The target is the tRNA threonylcarbamoyladenosine biosynthesis protein TsaE from unclassified Elusimicrobiota, possibly a single domain of it: MKTFISKSAENTIKIGLAIAKNIKNRDIICLIGPLGAGKTVLAQSICKGLKVKDFVNSPSYKIVNQYNGKYPVYHIDLYRLNSVKEIDELGLDDYIYDEGITIIEWADKLEKKNLPKKRIEIKIEIKSENERYIKWQRY

The starting binder is a nanobody: QVQLQESGGGLVQAGGSLRLSCAVSGIISDVLNTYWYRQAPGKQRELVAIILVDGSPKYADSAKGRFTISRDNTKNTVYLQMDNLKPEDTAVYYCNARTIEDDYWGQGTQVTVSS

Predicted complex (target, then binder):
């Protein structure tokens, strides 16, 4: 597991662009961190690095957005889901094991059995108002 | 691939100064954070300073007020300016360049501070 320090949205964007260079087709990116940590900024920069031209925002109400870049990108936000049944009804297996890239915000809401074995986990910890620790690991 | 070469170490009297250099080559655009570490004989390697991707510094407590980390992007070199050196600063100093996939290390440069 590698940790990168960010002191600004610009730092987080540069880290996300670097992450995008490591991403391959069918990669699943699990973003974990508290509200306001910068998960959406990181998702936006990853999408930019993957040549997505759409406006990328949190899909909280839709739960799933789809973009087109170098690959299809499925952007999922589990923030509003509170039960296993609601998560099952999304049919996440179709996105997780499909062609393209899957980005899941609030991925810590998934039960252990539903976590993809092959995944990238990115945990964002708030250290202070302007400082984040971004922990990266490929499983 | 990223390659690192430290230089600027040597023997210096207590109270003196040294500037260490870490020349970075290869795929430099992949480097996110760059670190200075040191390791004294019989001790664990310890962090000294960090320079972030935007050039912002961070320091370990032992370095604050005495050491300054900086970067020259035109020379692709990270510096550690060490002032008011003490015998306790005697160590091999290593730089580390961190990318998403790997950490890259130099071979180190010896700093010896005599009393």
């Amino acid at each position: 597991m590698k940790t990168f320090i960010s002191k600004s949205a610009e730092n987080t964007i540069k880290i996300g662009l670097a992450i995008a260079k490591n991403i391959k087709n069918r990669d699943i990116i699990c973003l974990i961190g508290p509200l306001g940590a910068g998960k959406t900024v990181l998702a936006q920069s990853i999408c930019k690095g993957l040549k997505v031209k759409d406006f990328v925002n949190s899909p909280s109400y839709k739960i799933v957005n789809q973009y087109n870049g170098k690959y299809p990108v499925y952007h999922i936000d589990l923030y509003r889901l509170n039960s296993v049944k609601e998560i099952d009804e999304l049919g996440l297996d179709d996105y997780i094991y499909d062609e393209g890239i899957t980005i899941i915000e609030w991925a810590d809401k998934l039960e252990k059995k539903n976590l993809p074995k092959k995944r990238i986990e990115i945990k964002i910890e708030i250290k202070s108002e302007n400082e984040r620790y971004i922990k990266w690991q490929r499983y | 691939q990223v390659q690192l070469q430290e230089s600027g170490g040597g023997l210096v009297q207590a109270g003196g100064s040294l500037r260490l250099s870490c020349a970075v080559s290869g795929i430099i655009s992949d480097v996110l954070n760059t670190y200075w570490y040191r390791q004294a004989p019989g001790k664990q390697r310890e962090l000294v300073a960090i320079i972030l991707v935007d050039g912002s510094p961070k320091y370990a407590d032992s370095a604050k007020g005495r050491f300054t980390i900086s970067r020259d992007n035109t020379k692709n070199t990270v510096y550690l300016q060490m002032d008011n050196l003490k015998p306790e600063d005697t160590a091999v100093y290593y730089c580390n360049a961190r990318t998403i996939e790997d950490d890259y290390w130099g071979q180190g440069t010896q700093v010896t501070v005599s009393s």

The site combines a target strand (Lys2 to Ile5), the loop residue Lys7 and a helix face (Asn11 to Asn22), bordered by strand residues Glu131, Trp136 and Arg138. Numbering runs sequentially along each chain, without an antibody scheme. All structures and binding effects here are computed predictions, not experimental measurements.

The first candidate combines p.Leu52Asn in the binder's CDR2 with p.Arg98Leu in CDR3. Leu52 rests against target Ile5 and Lys7, while Arg98 hydrogen-bonds to the backbone of target Thr3 and leans on Phe4. The modelled interaction gets much weaker, and no reliable binding mode emerges. A nonpolar contact and a hydrogen bond donor are altered together, so either could be responsible.

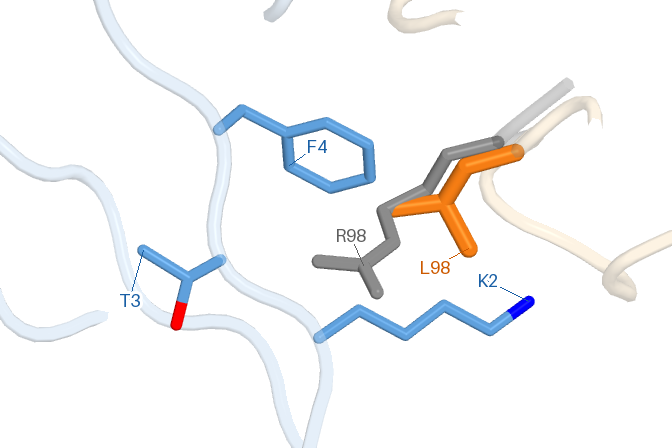
The p.Arg98Leu replacement near target Lys2, Thr3 and Phe4, with the old side chain gray, the new one orange and target residues blue. Each close-up shows one of several predicted models, with close polar atoms joined by dashes; the description keeps to bonds found in a majority of the models.

Still working from the starting design, p.Ile100Phe changes a CDR3 residue nestled among target Phe4, Ala18, Ile19, Asn22 and Trp136. This candidate is expected to be a far weaker binder, and its position on the target is uncertain. Both side chains are hydrophobic, so shape is the likely problem: a rigid ring may not fit where branched isoleucine does.

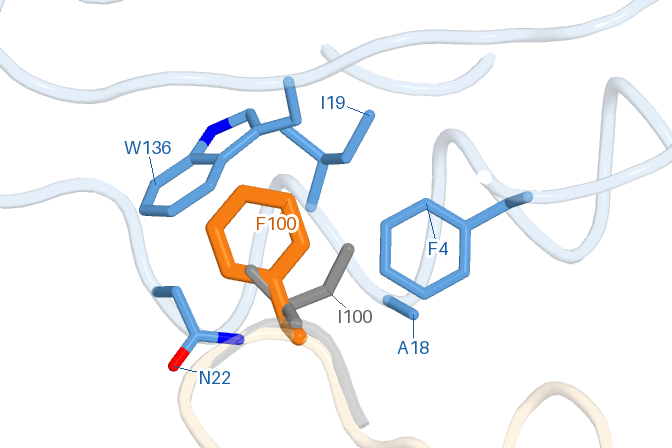
The p.Ile100Phe replacement with target Phe4, Ala18, Ile19, Asn22 and Trp136.

Next come p.Ile50Thr and p.Val53Leu, both in CDR2. Ile50 only grazes target Ile5, and Val53 lies against Asn11 and Lys14 of the target helix. The modelled interface deteriorates. Leu53 additionally reaches Ile15, but Thr50 makes no lasting contact. Binder Leu32 loses Ile15, and binder Asn33 and Asp54 lose their hydrogen bonds to Ile5 and Asn11. The loops may have shifted, though neither replacement can be singled out.

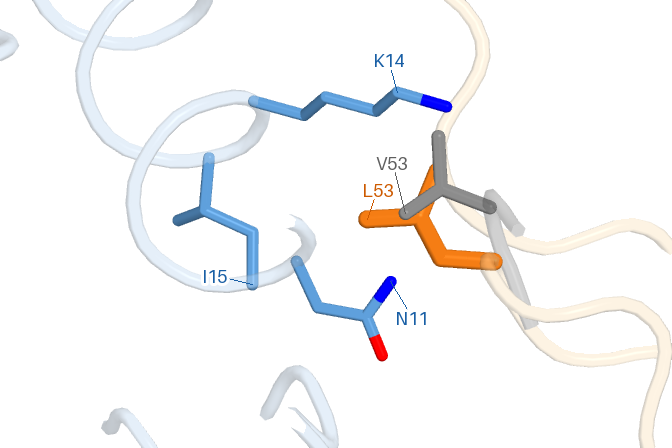
The p.Val53Leu replacement beside target Asn11, Lys14 and Ile15.

Another CDR2 pair is p.Leu52Phe with p.Lys58Thr. Both original residues touch target Ile5; Leu52 also meets Lys7, and Lys58 forms a salt bridge with target Glu131. The predicted effect is strongly negative, leaving no dependable pose. Threonine cannot supply the charge pair and phenylalanine may crowd the strand, but their contributions are not separated.

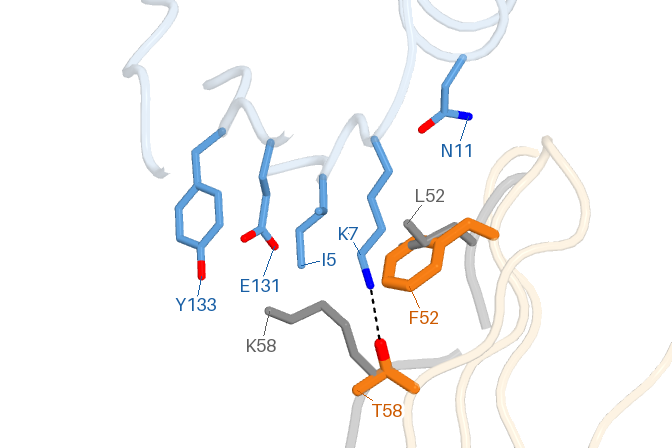
The p.Leu52Phe and p.Lys58Thr replacements with target Ile5, Lys7, Asn11, Glu131 and Tyr133.

Now p.Arg98Leu is made alone, changing the residue that bonds to the target's Thr3 backbone and touches Phe4. It scores below the starting design. Leu98 contacts Lys2 and Phe4 but cannot donate a side-chain hydrogen bond, and binder Asp103 loses its salt bridge to Lys2. These polar losses probably explain the drop. It is milder than in the first candidate, suggesting that Asn52 added harm there.

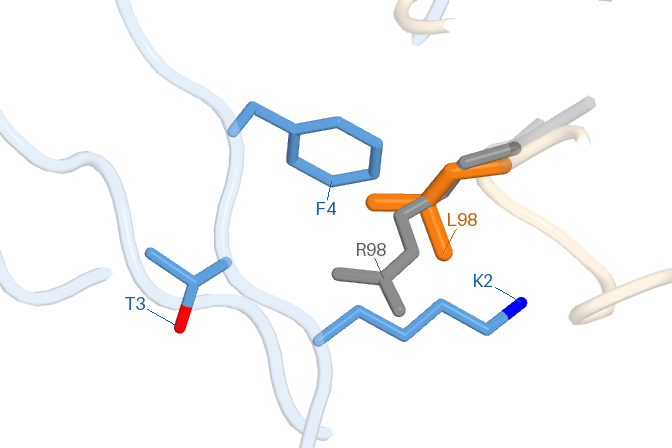
The p.Arg98Leu replacement alongside target Lys2, Thr3 and Phe4.

In CDR1, p.Leu32Tyr replaces a leucine that sits against target Phe4, Ile15 and Ala18. The modelled interaction becomes much weaker, with no trustworthy placement of the binder. This nonpolar patch between strand and helix plausibly has too little room for tyrosine's ring and no good partner for its hydroxyl.

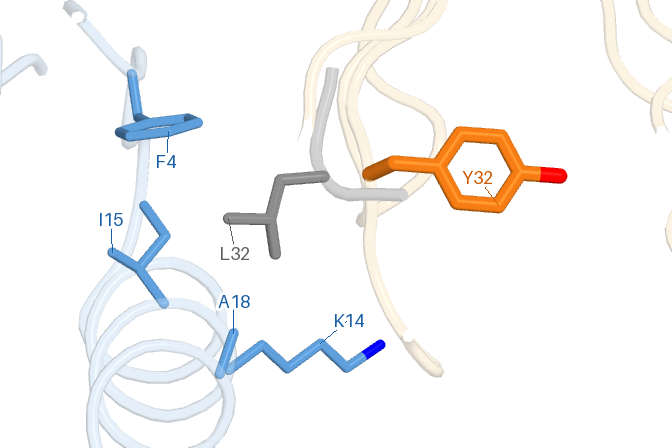
The p.Leu32Tyr variant laid onto the earlier design's pose, with target Phe4, Lys14, Ile15 and Ala18.

The replacement p.Asp103Ser concerns the CDR3 aspartate that pairs with target Lys2. A far weaker binder is expected, and the complex cannot be modelled with confidence. Short, neutral serine cannot form the salt bridge, which may help hold CDR3 beside the strand. That bridge also vanished with Leu98 at a smaller cost, however, so its loss may not be the whole explanation.

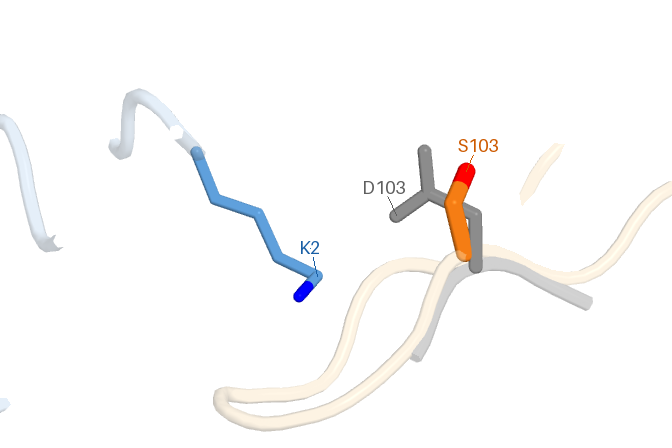
The p.Asp103Ser replacement near target Lys2.

With p.Leu52Val, the CDR2 side chain touching target Ile5 and Lys7 becomes one carbon smaller. The modelled interface improves. Val52 keeps both partners, and binder Ile50 settles against Ile5, although binder Asp54 no longer presses against Asn11, nor Lys58 against Ile5. A compact hydrophobic residue may let the loop sit more snugly. This candidate becomes the running best, and Val52 is carried forward.

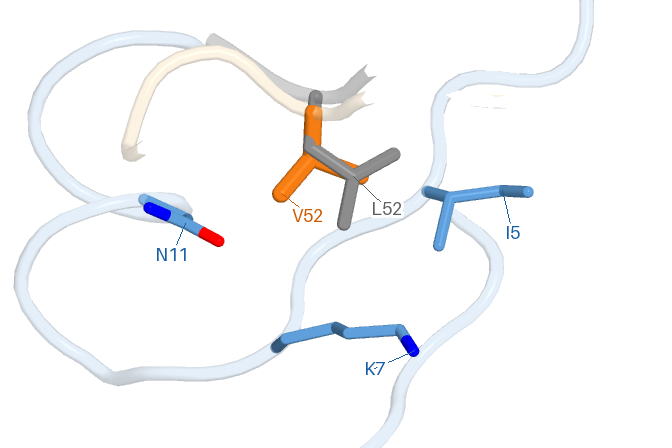
The p.Leu52Val replacement with target Ile5, Lys7 and Asn11.

On that background, p.Lys58His changes the CDR2 lysine paired with target Glu131. The predicted effect is negative. His58 only brushes target Lys7, Glu131 and Tyr133, while binder Tyr35 gains a hydrogen bond to the Thr3 backbone. Histidine is shorter and mostly uncharged at neutral pH, so the missing salt bridge is the likely cost.

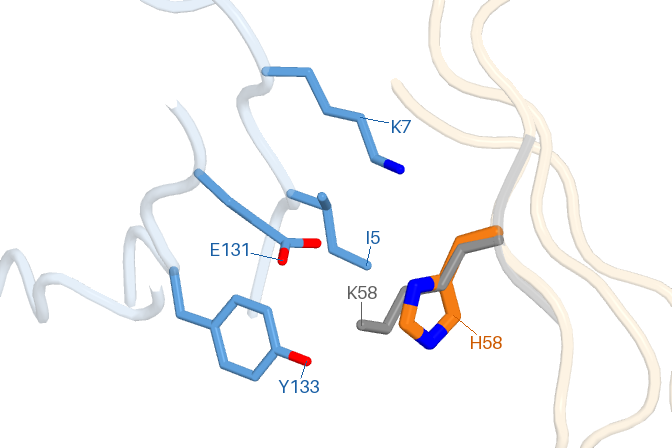
The p.Lys58His replacement among target Ile5, Lys7, Glu131 and Tyr133.

The next candidate joins p.Val52Phe to p.Thr99Glu. Val52 contacts target Ile5 and Lys7, and Thr99 in CDR3 uses its backbone to hydrogen-bond with target Lys2. It scores far below the running best and has no well-defined pose. Phe52 has now appeared in two poor candidates, consistent with limited space, but each had another replacement that could be responsible.

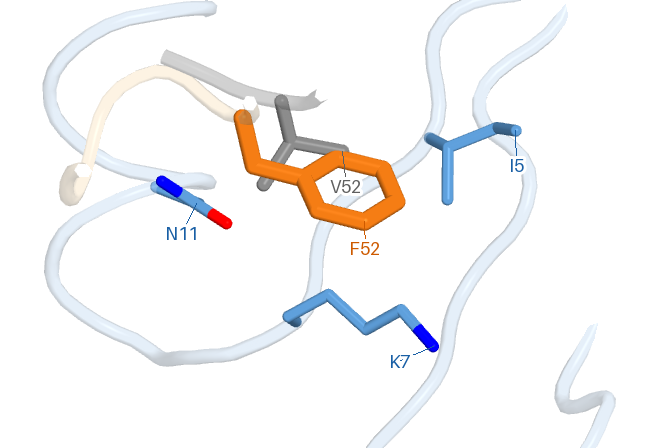
The p.Val52Phe replacement near target Ile5, Lys7 and Asn11.

Back in CDR1, p.Asn33Tyr alters a residue that touches target Ile5 and hydrogen-bonds to its backbone. The modelled interaction gets far weaker, and the binder's placement becomes unreliable. An amide can both donate and accept hydrogen bonds along a strand edge, whereas tyrosine's bulky ring probably holds its hydroxyl in the wrong place.

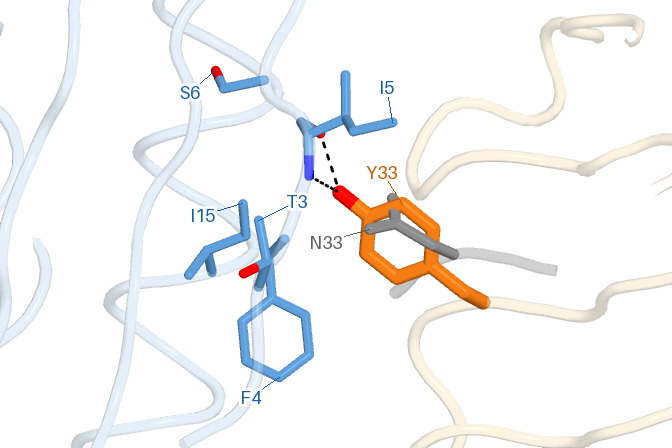
The p.Asn33Tyr replacement with target Thr3, Phe4, Ile5, Ser6 and Ile15.

Two branched residues are introduced by p.Val52Thr and p.Arg98Val. The original valine meets target Ile5 and Lys7; the arginine meets Phe4 and the Thr3 backbone. The predicted effect is sharply negative, with no convincing arrangement of the partners. Threonine resembles valine in shape but is more polar, and Val98 lacks arginine's reach and hydrogen bonding. Either change, or both, may matter.

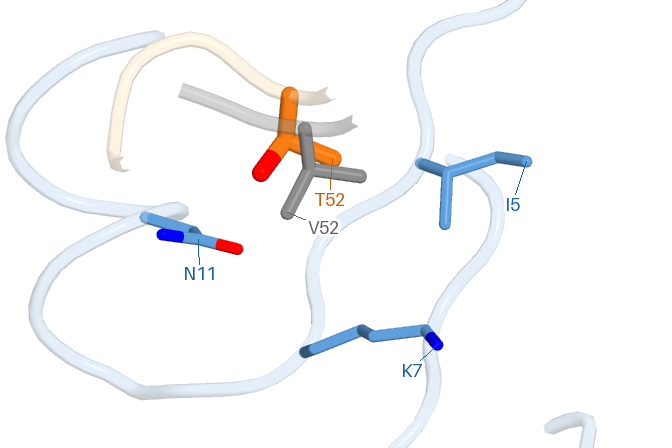
The p.Val52Thr replacement beside target Ile5, Lys7 and Asn11.

On its own, p.Val52Asp puts a negative charge where valine lies against target Ile5 and Lys7. The modelled interface deteriorates severely. Asp52 instead touches target Asn11 and hydrogen-bonds to it, forming no salt bridge with Lys7. The new bond apparently cannot repay the lost nonpolar contact and the cost of taking a carboxylate out of water.

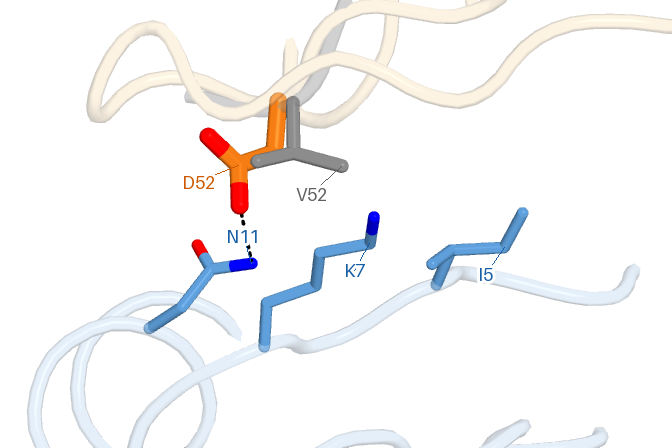
The p.Val52Asp replacement with target Ile5, Lys7 and Asn11.

Further along CDR2, p.Pro57His changes a residue whose backbone hydrogen-bonds to target Lys7. The predicted effect is essentially neutral. His57 retains that bond, which probably depends little on the side chain. Binder Val52 trades Ile5 for Asn11, Leu32 reaches target Lys14, and Lys58 bonds to target Tyr133, without net benefit. The running best keeps its proline.

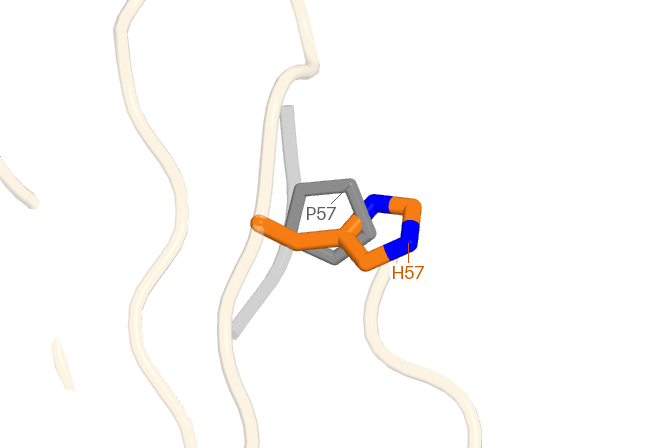
The p.Pro57His replacement, with no target residue close enough to be drawn.

Charge is reversed by p.Arg98Asp, at the CDR3 position that contacts target Phe4 and the Thr3 backbone. This candidate is expected to be a much weaker binder, and no pose is well supported. Like leucine, aspartate cannot donate arginine's hydrogen bond. It also offers little nonpolar surface to Phe4, which may explain its heavier penalty.

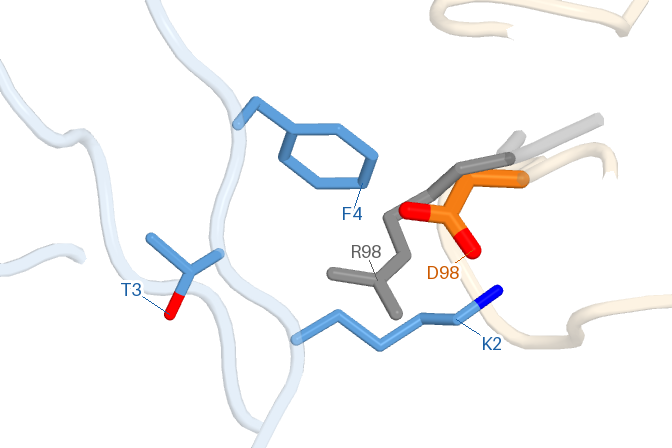
The p.Arg98Asp replacement near target Lys2, Thr3 and Phe4.

Another candidate pairs p.Leu32Lys with p.Glu101Asp. Leu32 occupies the patch formed by target Phe4, Ile15 and Ala18, while Glu101 in CDR3 hydrogen-bonds to target Asn22 and, through its backbone, to Lys2. It scores far below the running best, and its binding geometry is unresolved. A charge on that nonpolar patch is a plausible cause, but the shortened acid at 101 could also contribute.

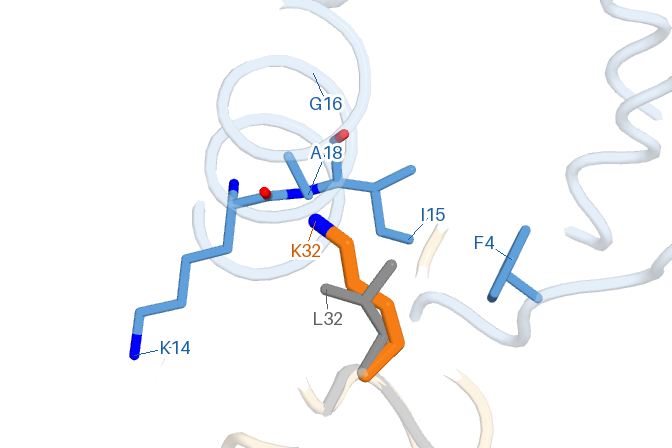
The p.Leu32Lys variant laid onto the earlier design's pose, with target Phe4, Lys14, Ile15, Gly16 and Ala18.

The replacements p.Asn33Gln and p.Ile50Trp enlarge a CDR1 and a CDR2 residue. Both originals touch target Ile5, and Asn33 also bonds to its backbone. The modelled interaction gets stronger. Gln33 hydrogen-bonds to the backbone of both Thr3 and Ile5 and rests against Phe4, whereas Trp50 only skims Ile5. Binder Leu32 moves from target Ile15 to Lys14, and Val53 does the reverse; Ser56 gains a hydrogen bond to Lys7 as Asp54 loses its bond to Asn11. The longer amide offers an appealing explanation, but neither replacement is tested alone. Both are carried forward.

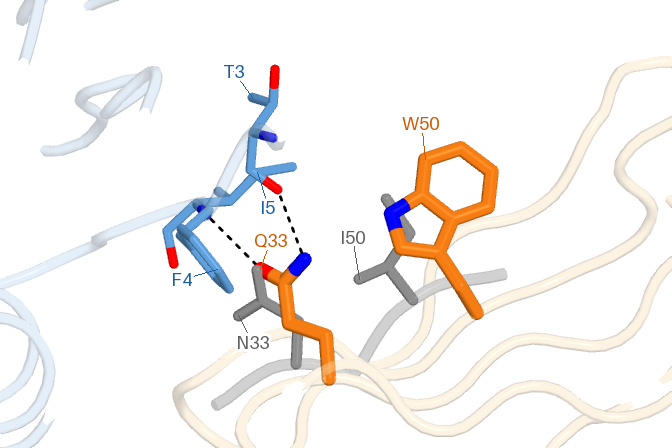
The p.Asn33Gln and p.Ile50Trp replacements with target Thr3, Phe4 and Ile5.

This candidate is the overall best, carrying p.Asn33Gln, p.Ile50Trp and p.Leu52Val. It has a confidently modelled interface and is expected to be a far stronger binder than the starting design.

Its sequence is: QVQLQESGGGLVQAGGSLRLSCAVSGIISDVLQTYWYRQAPGKQRELVAWIVVDGSPKYADSAKGRFTISRDNTKNTVYLQMDNLKPEDTAVYYCNARTIEDDYWGQGTQVTVSS

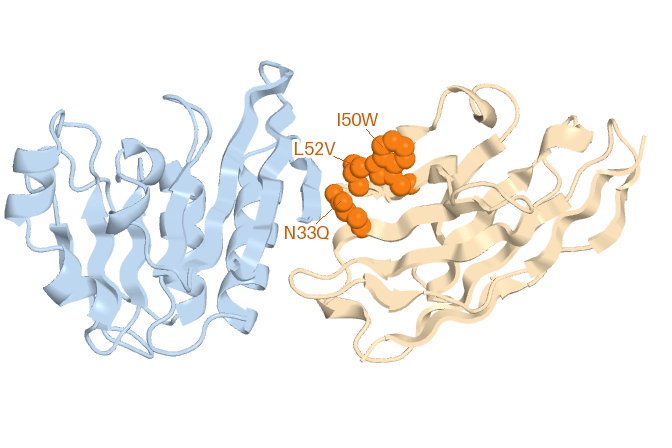
The whole final complex, with the target pale blue, the binder pale orange and side chains that differ from the start as orange spheres.

Against this target, the predictions favor aliphatic side chains of modest size at the nonpolar contacts: binder Ile100 among target Phe4, Ala18, Ile19, Asn22 and Trp136, Leu32 against Phe4 and Ala18, and Val52 against Ile5. Along the target strand they favor an amide at binder position 33, with glutamine, accompanied by Trp50, reaching the Thr3 and Ile5 backbone. Arginine remains preferred at 98, although in the final model it lies against Lys2 and Phe4 without its earlier hydrogen bond.

Around this core, the predictions favor keeping complementary charges, with binder Lys58 facing target Glu131 and Asp103 facing Lys2. Binder Asp30 and Glu101 also pair with target Lys21 and Arg138, though neither is tested alone, and position 57 tolerates histidine as well as proline. The changes to avoid, according to the predictions, are aromatic rings at 32, 33 and 100, aspartate at 52 or 98, and loss of the charges at 58 and 103.